An isoleucine in a helix of the target, a DUF3786 domain-containing protein from Eubacteriales, lay at the center of the site covered by a 91-residue minibinder. All structures and outcomes described here were computed, and none was verified by experiment.

Target sequence: MDSFFKDTLPHNRAFSEMLRPAKEQVKHLSPDNIAQRSGAVFHERDGVLELQSLNQTVRITVPEYTFSPRLEEWHQLVILHYLALADGTAISDQVITFGGLKDGLIRGTKFDHDMEKELQRFLNGKTPDCIRKICKALGAEFADSNADLCAVFHFLPNYPVWLKIWFADEEFEASGKLYLSRSADHYLTMEDAVTVGEVLLSKLKAQESDKAETSLDNRK

Starting binder: GTEEVMRRTFKRIREEFGGERYGEDEDSEENREIFEILYEKVKDIDDPEEFKEILRQLIRQYARLNGAEVDEDKMEEVVEEAAQEFFAAKQ

The predicted pose of the binder on its target:
Amino acid sequence: MDSFFKDTLPHNRAFSEMLRPAKEQVKHLSPDNIAQRSGAVFHERDGVLELQSLNQTVRITVPEYTFSPRLEEWHQLVILHYLALADGTAISDQVITFGGLKDGLIRGTKFDHDMEKELQRFLNGKTPDCIRKICKALGAEFADSNADLCAVFHFLPNYPVWLKIWFADEEFEASGKLYLSRSADHYLTMEDAVTVGEVLLSKLKAQESDKAETSLDNRK
Amino acid sequence: GTEEVMRRTFKRIREEFGGERYGEDEDSEENREIFEILYEKVKDIDDPEEFKEILRQLIRQYARLNGAEVDEDKMEEVVEEAAQEFFAAKQ
């Protein structure tokens, strides 16, 4: 029940202390190099880095590194870390779990387990069509896999996230699992990868809540 | 075979480097999942230095989680002995 975002306040001092160094780190890098290595586009005339994140076009001013439209604080932080760390490595189509990350054997495996529990709760009581609509609303593309549904989220240009789902039947509850590209360590640390997973889950839940509220209103 | 060697090795690493929190629950779901990933990473390795580096990374992760520094001599003893057993079992 305790999620990363439930434990942080919008004016949380811990977030501010992380945000400042993240901005200073990217300020040491040329925007042209950032764009080349990250897959962002640098609009030199406007002083703006532009990239896709899920269903959003994100614009970031240079040299201030201010976001438009406004994003959740942890989403901003992960993007800044991505811009700083990205090395331009081609995306691998081979997937790994969080436990497969370089520094993830213990903590990543724990996160895989915790995320599976959270996904089971999220999937409970929802139809496959509802799940497809939620994923599509966040810009997912669907891929063939060994699962009943495989949604590929474009979290960042070189940071896809796979959600594999096995829908419930008479014998088994629904289950889901997140996967990362084998190239993921070239773009984010283990700790930032966890933040990506939690931001994605939070956004999936937000799509559900909006639909549930609309459905209740329409019943009257 | 190599799987049994790795089960003993993982248990030894947890006991010597895992501290109270990570060393105790051999049958936890998390420890079983960690072992499965560990074994998949090492089972087809032919290069002993590659094998030992994977084990060093695991030991350093436990040290980081416990807020401790790694006893380098103890770590090297453990990884060297594990490599000898693993590659002997592989042959």
């Amino acid at each position: 029940m305790d999620s990363f975002f439930k434990d942080t306040l919008p004016h949380n001092r811990a977030f501010s202390e992380m945000l400042r160094p993240a901005k200073e780190q990217v300020k040491h890098l040329s925007p042209d190099n950032i764009a080349q290595r990250s897959g962002a586009v640098f609009h030199e005339r406007d002083g703006v880095l532009e990239l896709q994140s899920l269903n959003q076009t994100v614009r970031i001013t240079v040299p201030e590194y201010t976001f438009s439209p406004r994003l959740e604080e942890w989403h901003q932080l992960v993007i800044l870390h991505y811009l700083a760390l990205a090395d331009g490595t081609a995306i691998s189509d081979q997937v790994i779990t969080f436990g497969g990350l370089k520094d993830g054997l213990i903590r990543g495996t724990k996160f895989d387990h915790d995320m599976e529990k959270e996904l089971q709760r999220f999937l409970n009581g929802k139809t496959p069509d509802c799940i497809r609509k939620i994923c599509k609303a966040l810009g997912a593309e669907f891929a063939d896999s060994n699962a009943d549904l495989c949604a590929v989220f474009h979290f960042l240009p070189n940071y896809p996230v796979w959600l594999k789902i096995w829908f419930a039947d008479e014998e088994f509850e629904a289950s889901g699992k997140l996967y990362l590209s084998r190239s993921a360590d070239h773009y984010l640390t283990m700790e930032d990868a966890v933040t990506v997973g939690e931001v994605l889950l939070s956004k999936l839940k937000a799509q559900e809540s909006d639909k549930a509220e609309t459905s209740l209103d329409n019943r009257k | 075979g190599t799987e049994e060697v790795m089960r003993r090795t993982f248990k030894r690493i947890r006991e010597e480097f895992g501290g109270e929190r990570y060393g105790e629950d051999e049958d936890s779901e998390e420890n079983r999942e960690i072992f499965e990933i560990l074994y998949e990473k090492v089972k087809d390795i032919d290069d002993p230095e590659e094998f030992k580096e994977i084990l060093r990374q695991l030991i350093r992760q436990y040290a980081r989680l416990n807020g401790a520094e790694v006893d380098e001599d103890k770590m090297e003893e453990v990884v060297e002995e594990a490599a000898q057993e693993f590659f002997a079992a592989k042959q």

That isoleucine, I106, and its neighbor L105 met binder residues I34, L58 and Q61, with Q61 also hydrogen-bonding to their backbone. Binder helices 2 and 3 supplied most of the interface. Each step modified the working design, the best obtained up to that point.

## Step 1: E30Q

With E30Q, the binder was predicted to grip the target about as well as before. In helix 2, E30 had rested against target K110, whereas the neutral glutamine only grazed T109, K110 and H113. The charge appeared dispensable, but the change was not kept.

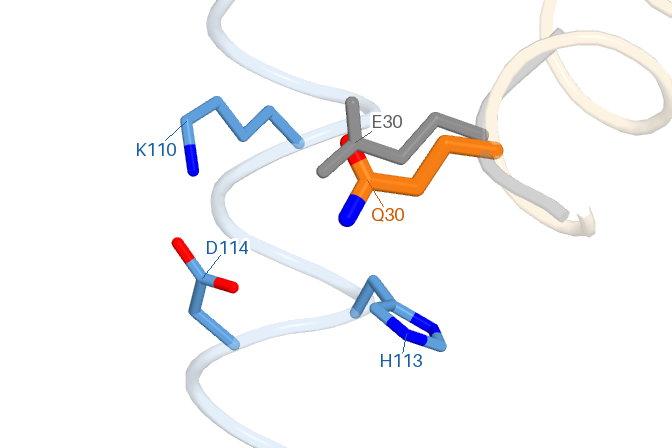
E30Q near target K110, H113 and D114, with the old side chain gray, the new one orange and target residues blue. In every panel, a dashed line is a polar contact in that particular model; the description keeps to bonds found in a majority of the models.

## Step 2: E33M/L58H

The predicted consequence of E33M/L58H was weaker binding, with no reliable pose. Methionine removed a helix 2 charge near target E116, while histidine put a polar ring where L58, in helix 3, had met L105 and I106. The latter seemed the likelier liability, although it was not isolated.

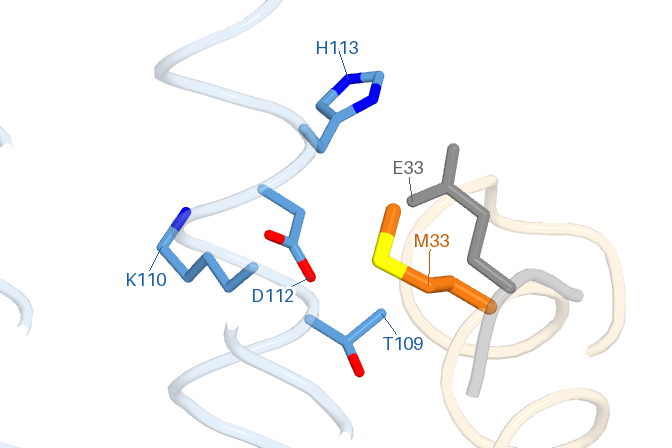
E33M overlaid on the earlier pose, near target T109, K110 and H113.

## Step 3: L58I/Q61L

L58I/Q61L greatly weakened predicted binding, and the model could not place the binder with confidence. Isoleucine altered the shape presented to target L105 and I106, and leucine lacked the amide that had bonded to their backbone. This pair alone could not separate the two effects.

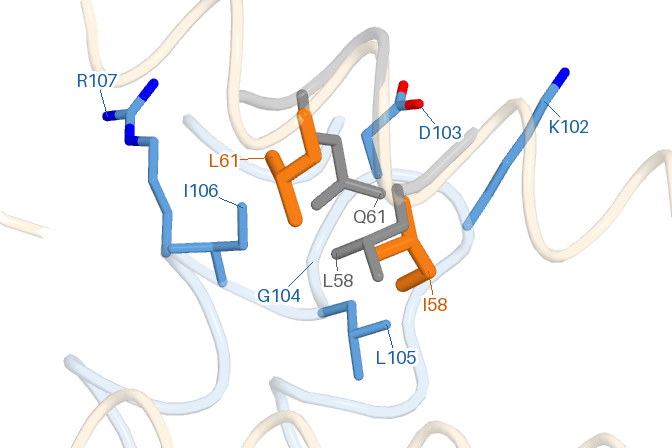
L58I/Q61L overlaid on the earlier pose, beside target K102 through R107.

## Step 4: G1S/L65E

Relative to the working design, G1S/L65E lowered the computed affinity and left the pose uncertain. The binder's terminal G1 had made no stable contact, whereas L65, in helix 3, had lain against target I106 and R107. Glutamate might have paired with the arginine, but probably suited the isoleucine poorly.

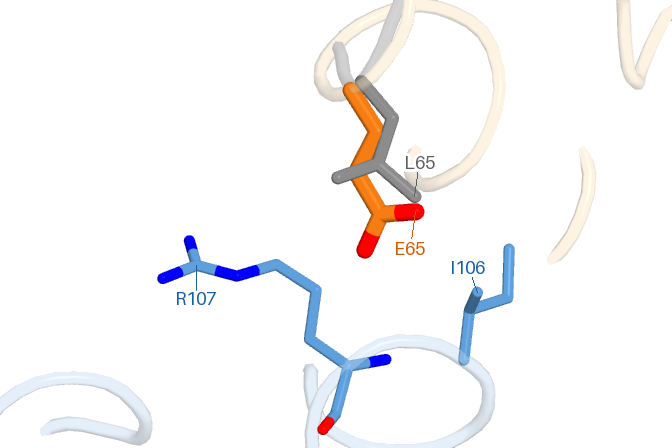
L65E overlaid on the earlier pose, near target I106 and R107.

## Step 5: E29H/L65W

E29H/L65W was predicted to be affinity-reducing, and no dependable pose emerged. E29, in helix 2, had touched target H113. Tryptophan kept position 65 hydrophobic but may have been too bulky beside I106 and R107, though a cost from E29H could not be excluded.

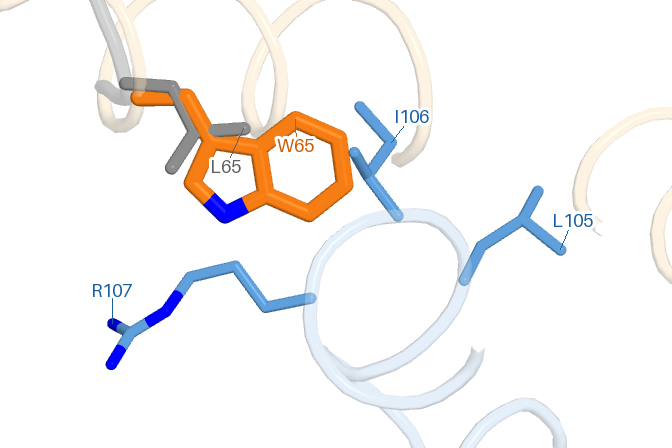
L65W overlaid on the earlier pose, near target L105, I106 and R107.

## Step 6: Q61L

With Q61L alone, the modelled grip was about the same. The binder adopted a different pose, in which leucine met target F4 in place of glutamine's contacts with D103, L105 and I106. This implicated L58I in the step 3 loss, at least in combination. The starting sequence remained the working design.

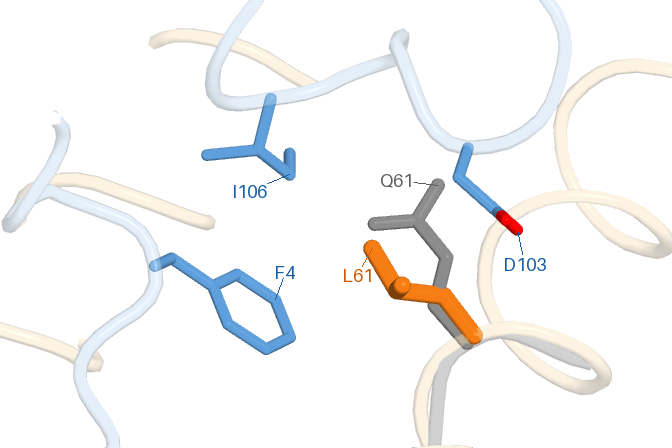
Q61L near target F4, D103 and I106, with the old binder overlaid on the new pose.

## Step 7: Q61K

The computed consequence of Q61K was much weaker binding, without a credible pose. Although target D103 was nearby, lysine brought a positive charge to the hydrophobic L105 and I106 and could not accept backbone hydrogen bonds. Since leucine had been tolerated, the charge was the more plausible cause.

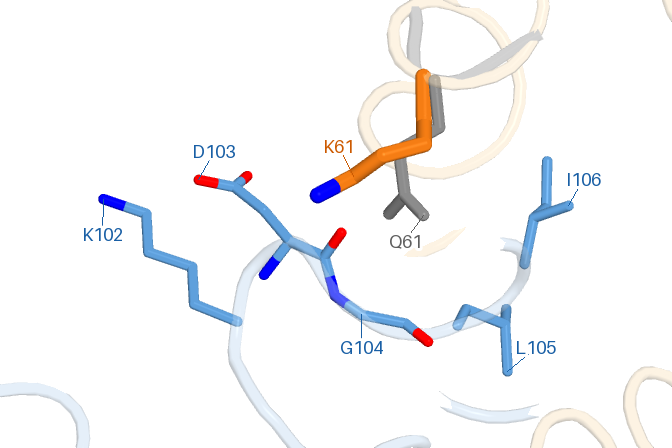
Q61K overlaid on the earlier pose, beside target K102 through I106.

## Step 8: L58F/Q61M

L58F/Q61M sharply weakened predicted binding and left the binder's placement unresolved. Phenylalanine may have crowded target L105 and I106, while methionine gave up glutamine's hydrogen bonds to them.

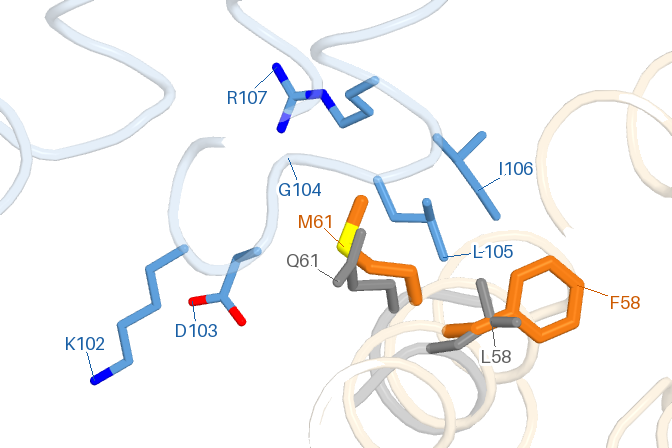
L58F/Q61M beside target K102 through R107.

## Step 9: Q57M/Q61Y

Q57M/Q61Y neither raised nor lowered the expected affinity appreciably. In helix 3, Q57 had only brushed target K102; in a shifted pose, methionine reached L105, and tyrosine lay on I106 without the backbone bonds. Binder E33 gained a salt bridge to K110, but I34 left L105 and T109. Gains and losses apparently balanced, and neither change was kept.

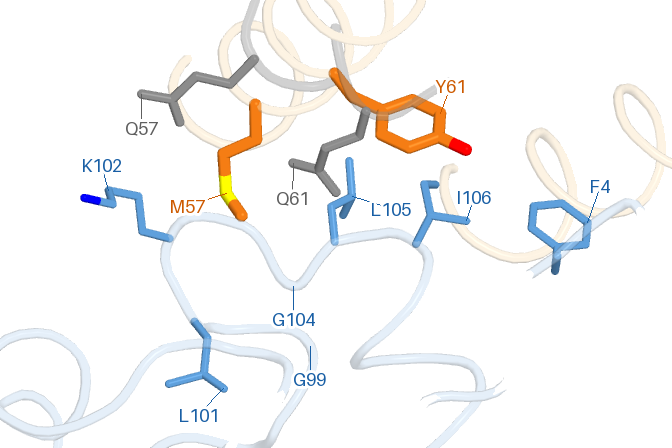
Q57M/Q61Y near target F4, K102, L105 and I106.

## Step 10: E29L

E29L was affinity-neutral in the model and was not kept. Glutamate's contact with target H113 disappeared, and leucine found no lasting partner. That contact therefore seemed minor, pointing toward L65W as the problem in step 5.

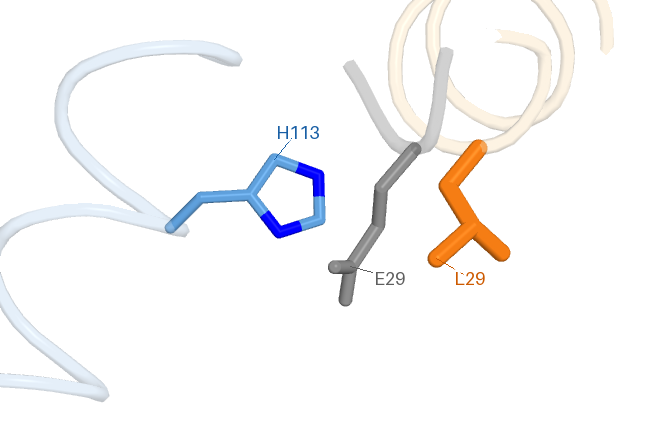
E29L near target H113.

## Step 11: E30I/L38F

With E30I/L38F, the predicted grip was essentially unchanged. Position 30 traded target K110 for F4, while position 38, also in helix 2, lost its contact with L105, as did binder L58. The new hydrophobic contact may have offset these losses. The working design stayed as it was.

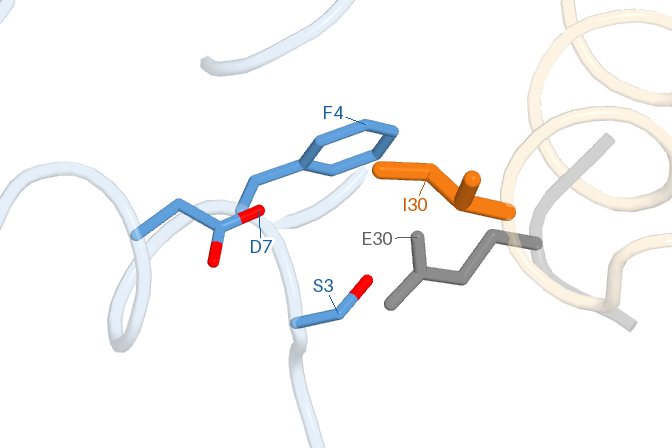
E30I near target S3, F4 and D7, with the old binder overlaid on the new pose.

## Step 12: Q61M

The modelled consequence of Q61M was preserved binding, and it was not adopted. The pose shifted: methionine lay against target R107 without glutamine's backbone bonds, and binder R21 formed a salt bridge with target D7. Tolerance of this change implicated L58F in step 8, again at least in combination.

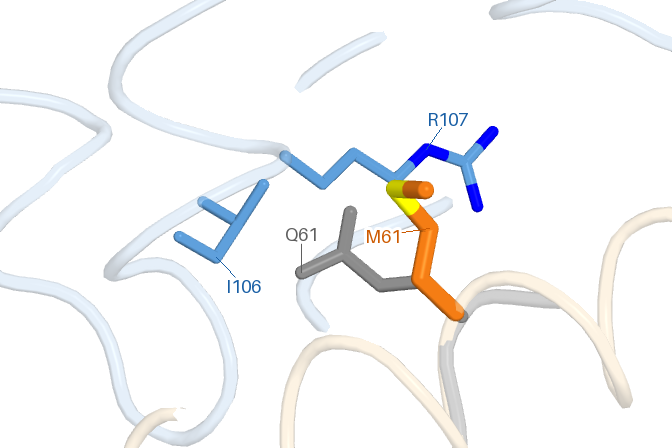
Q61M near target I106 and R107, with the old binder overlaid on the new pose.

## Step 13: E33F

E33F greatly strengthened predicted binding. Glutamate had sat near the like-charged target E116, whereas phenylalanine nestled among F4 and F5 from a target loop and K110 and H113 from the helix. The ring probably both relieved repulsion and buried nonpolar surface. As the pose shifted, binder E30 reached F4, and K41 and Q61 packed against L105, although I34 left L105 and T109. This variant became the working design.

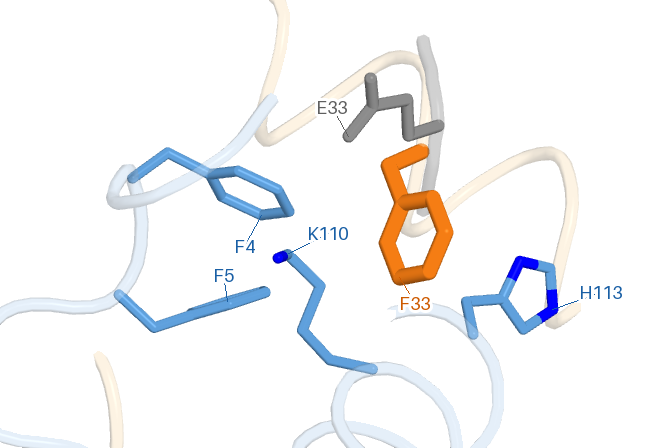
E33F among target F4, F5, K110 and H113, with the old binder overlaid on the new pose.

## Step 14: R21F/F33Q

Compared with the new working design, R21F/F33Q lowered the computed affinity substantially and yielded no trustworthy pose. R21, in a binder loop, had no persistent target contact, so removal of the ring from among F4, F5, K110 and H113 was the likelier cause. If so, an uncharged residue at 33 was not enough.

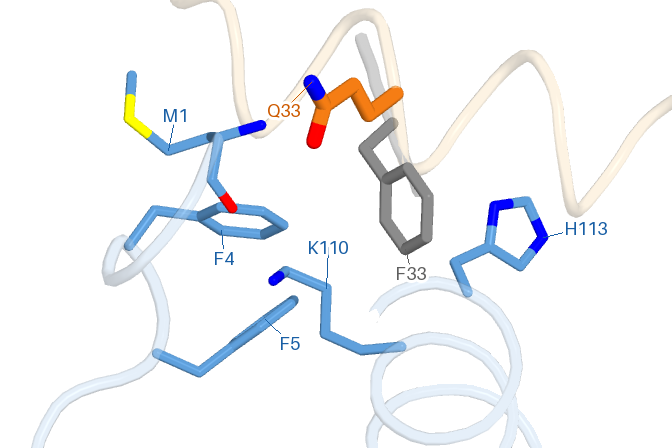
F33Q overlaid on the earlier pose, near target F4, F5, K110 and H113.

## Step 15: E30Q/R64Q

E30Q/R64Q was predicted to be affinity-enhancing. E30 had rested on target F4; glutamine hydrogen-bonded to that residue's backbone and lay against F5, while binder E29 gained contact with F4. In helix 3, R64Q gave up a salt bridge to D103 and barely reached T8. E30Q, neutral in step 1, may have benefited from the shifted pose, but its share was not isolated. Both changes were carried forward.

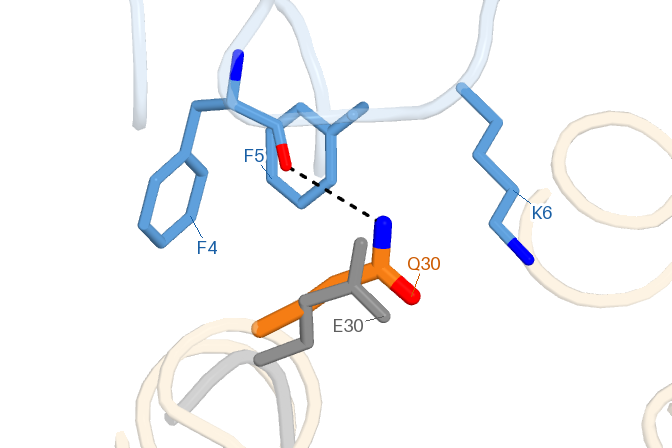
E30Q beside target F4, F5 and K6.

## Step 16: Q30D/Q61E

With Q30D/Q61E, the binder was expected to grip less well. The shorter aspartate touched target F4 and F5 but lost the backbone bond, and binder F33 slipped off F4. Glutamate at 61 kept the bonds to L105 and I106 and added one to G104, yet placed a negative charge near D103. Either change could have contributed.

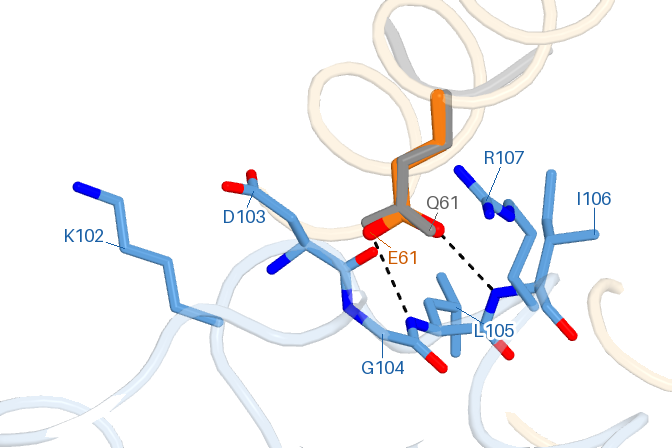
Q61E beside target K102 through R107.

## Step 17: I34T/L65E

The predicted consequence of I34T/L65E was far weaker binding. Both original residues had covered target F5 and I106; threonine retained only I106, and glutamate only R107. The pose shifted and binder Q30 lost its hold on F4 and F5, suggesting that hydrophobic cover here supported the neighboring contacts.

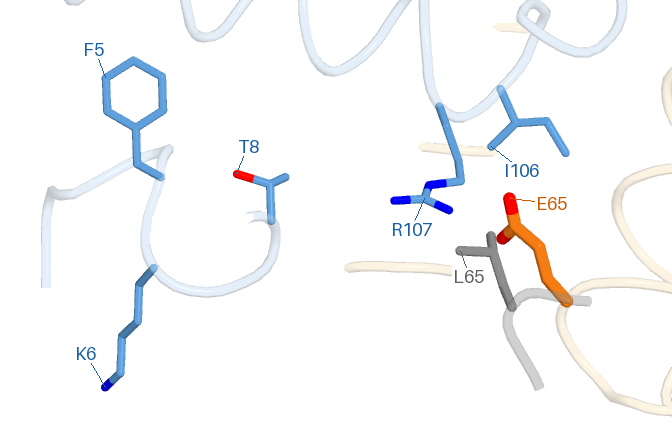
L65E near target F5, I106 and R107.

## What the predictions favored

The best design came from step 15 and carried E30Q/E33F/R64Q. It had a confidently modelled interface and far stronger predicted binding than the start.

Final binder: GTEEVMRRTFKRIREEFGGERYGEDEDSEQNRFIFEILYEKVKDIDDPEEFKEILRQLIRQYAQLNGAEVDEDKMEEVVEEAAQEFFAAKQ

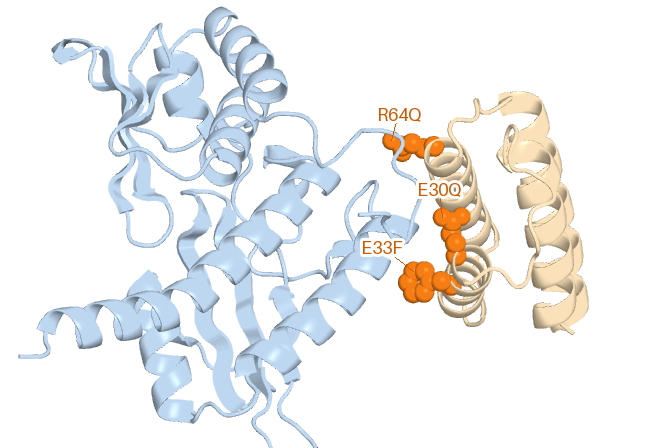
The final complex, with the target pale blue, the binder pale orange and side chains that differ from the start as orange spheres.

The predictions favored a largely hydrophobic face spanning the target's F4/F5 loop and the helix bearing I106. The clearest preference was for phenylalanine at binder position 33, finally set against F4, T109, K110 and H113. Aliphatic I34 and L65 covered F5 and I106, while I37, L58 and K41 met L105. Neutral amides at 30 and 61 bonded to target backbone, although some uncharged replacements at 61 were tolerated in altered poses.

The predictions argued against lysine at 61. With less certainty, because the changes came in pairs, they also disfavored replacing L58, glutamate or tryptophan at 65, threonine at 34, glutamine at 33, and making 30 and 61 acidic together.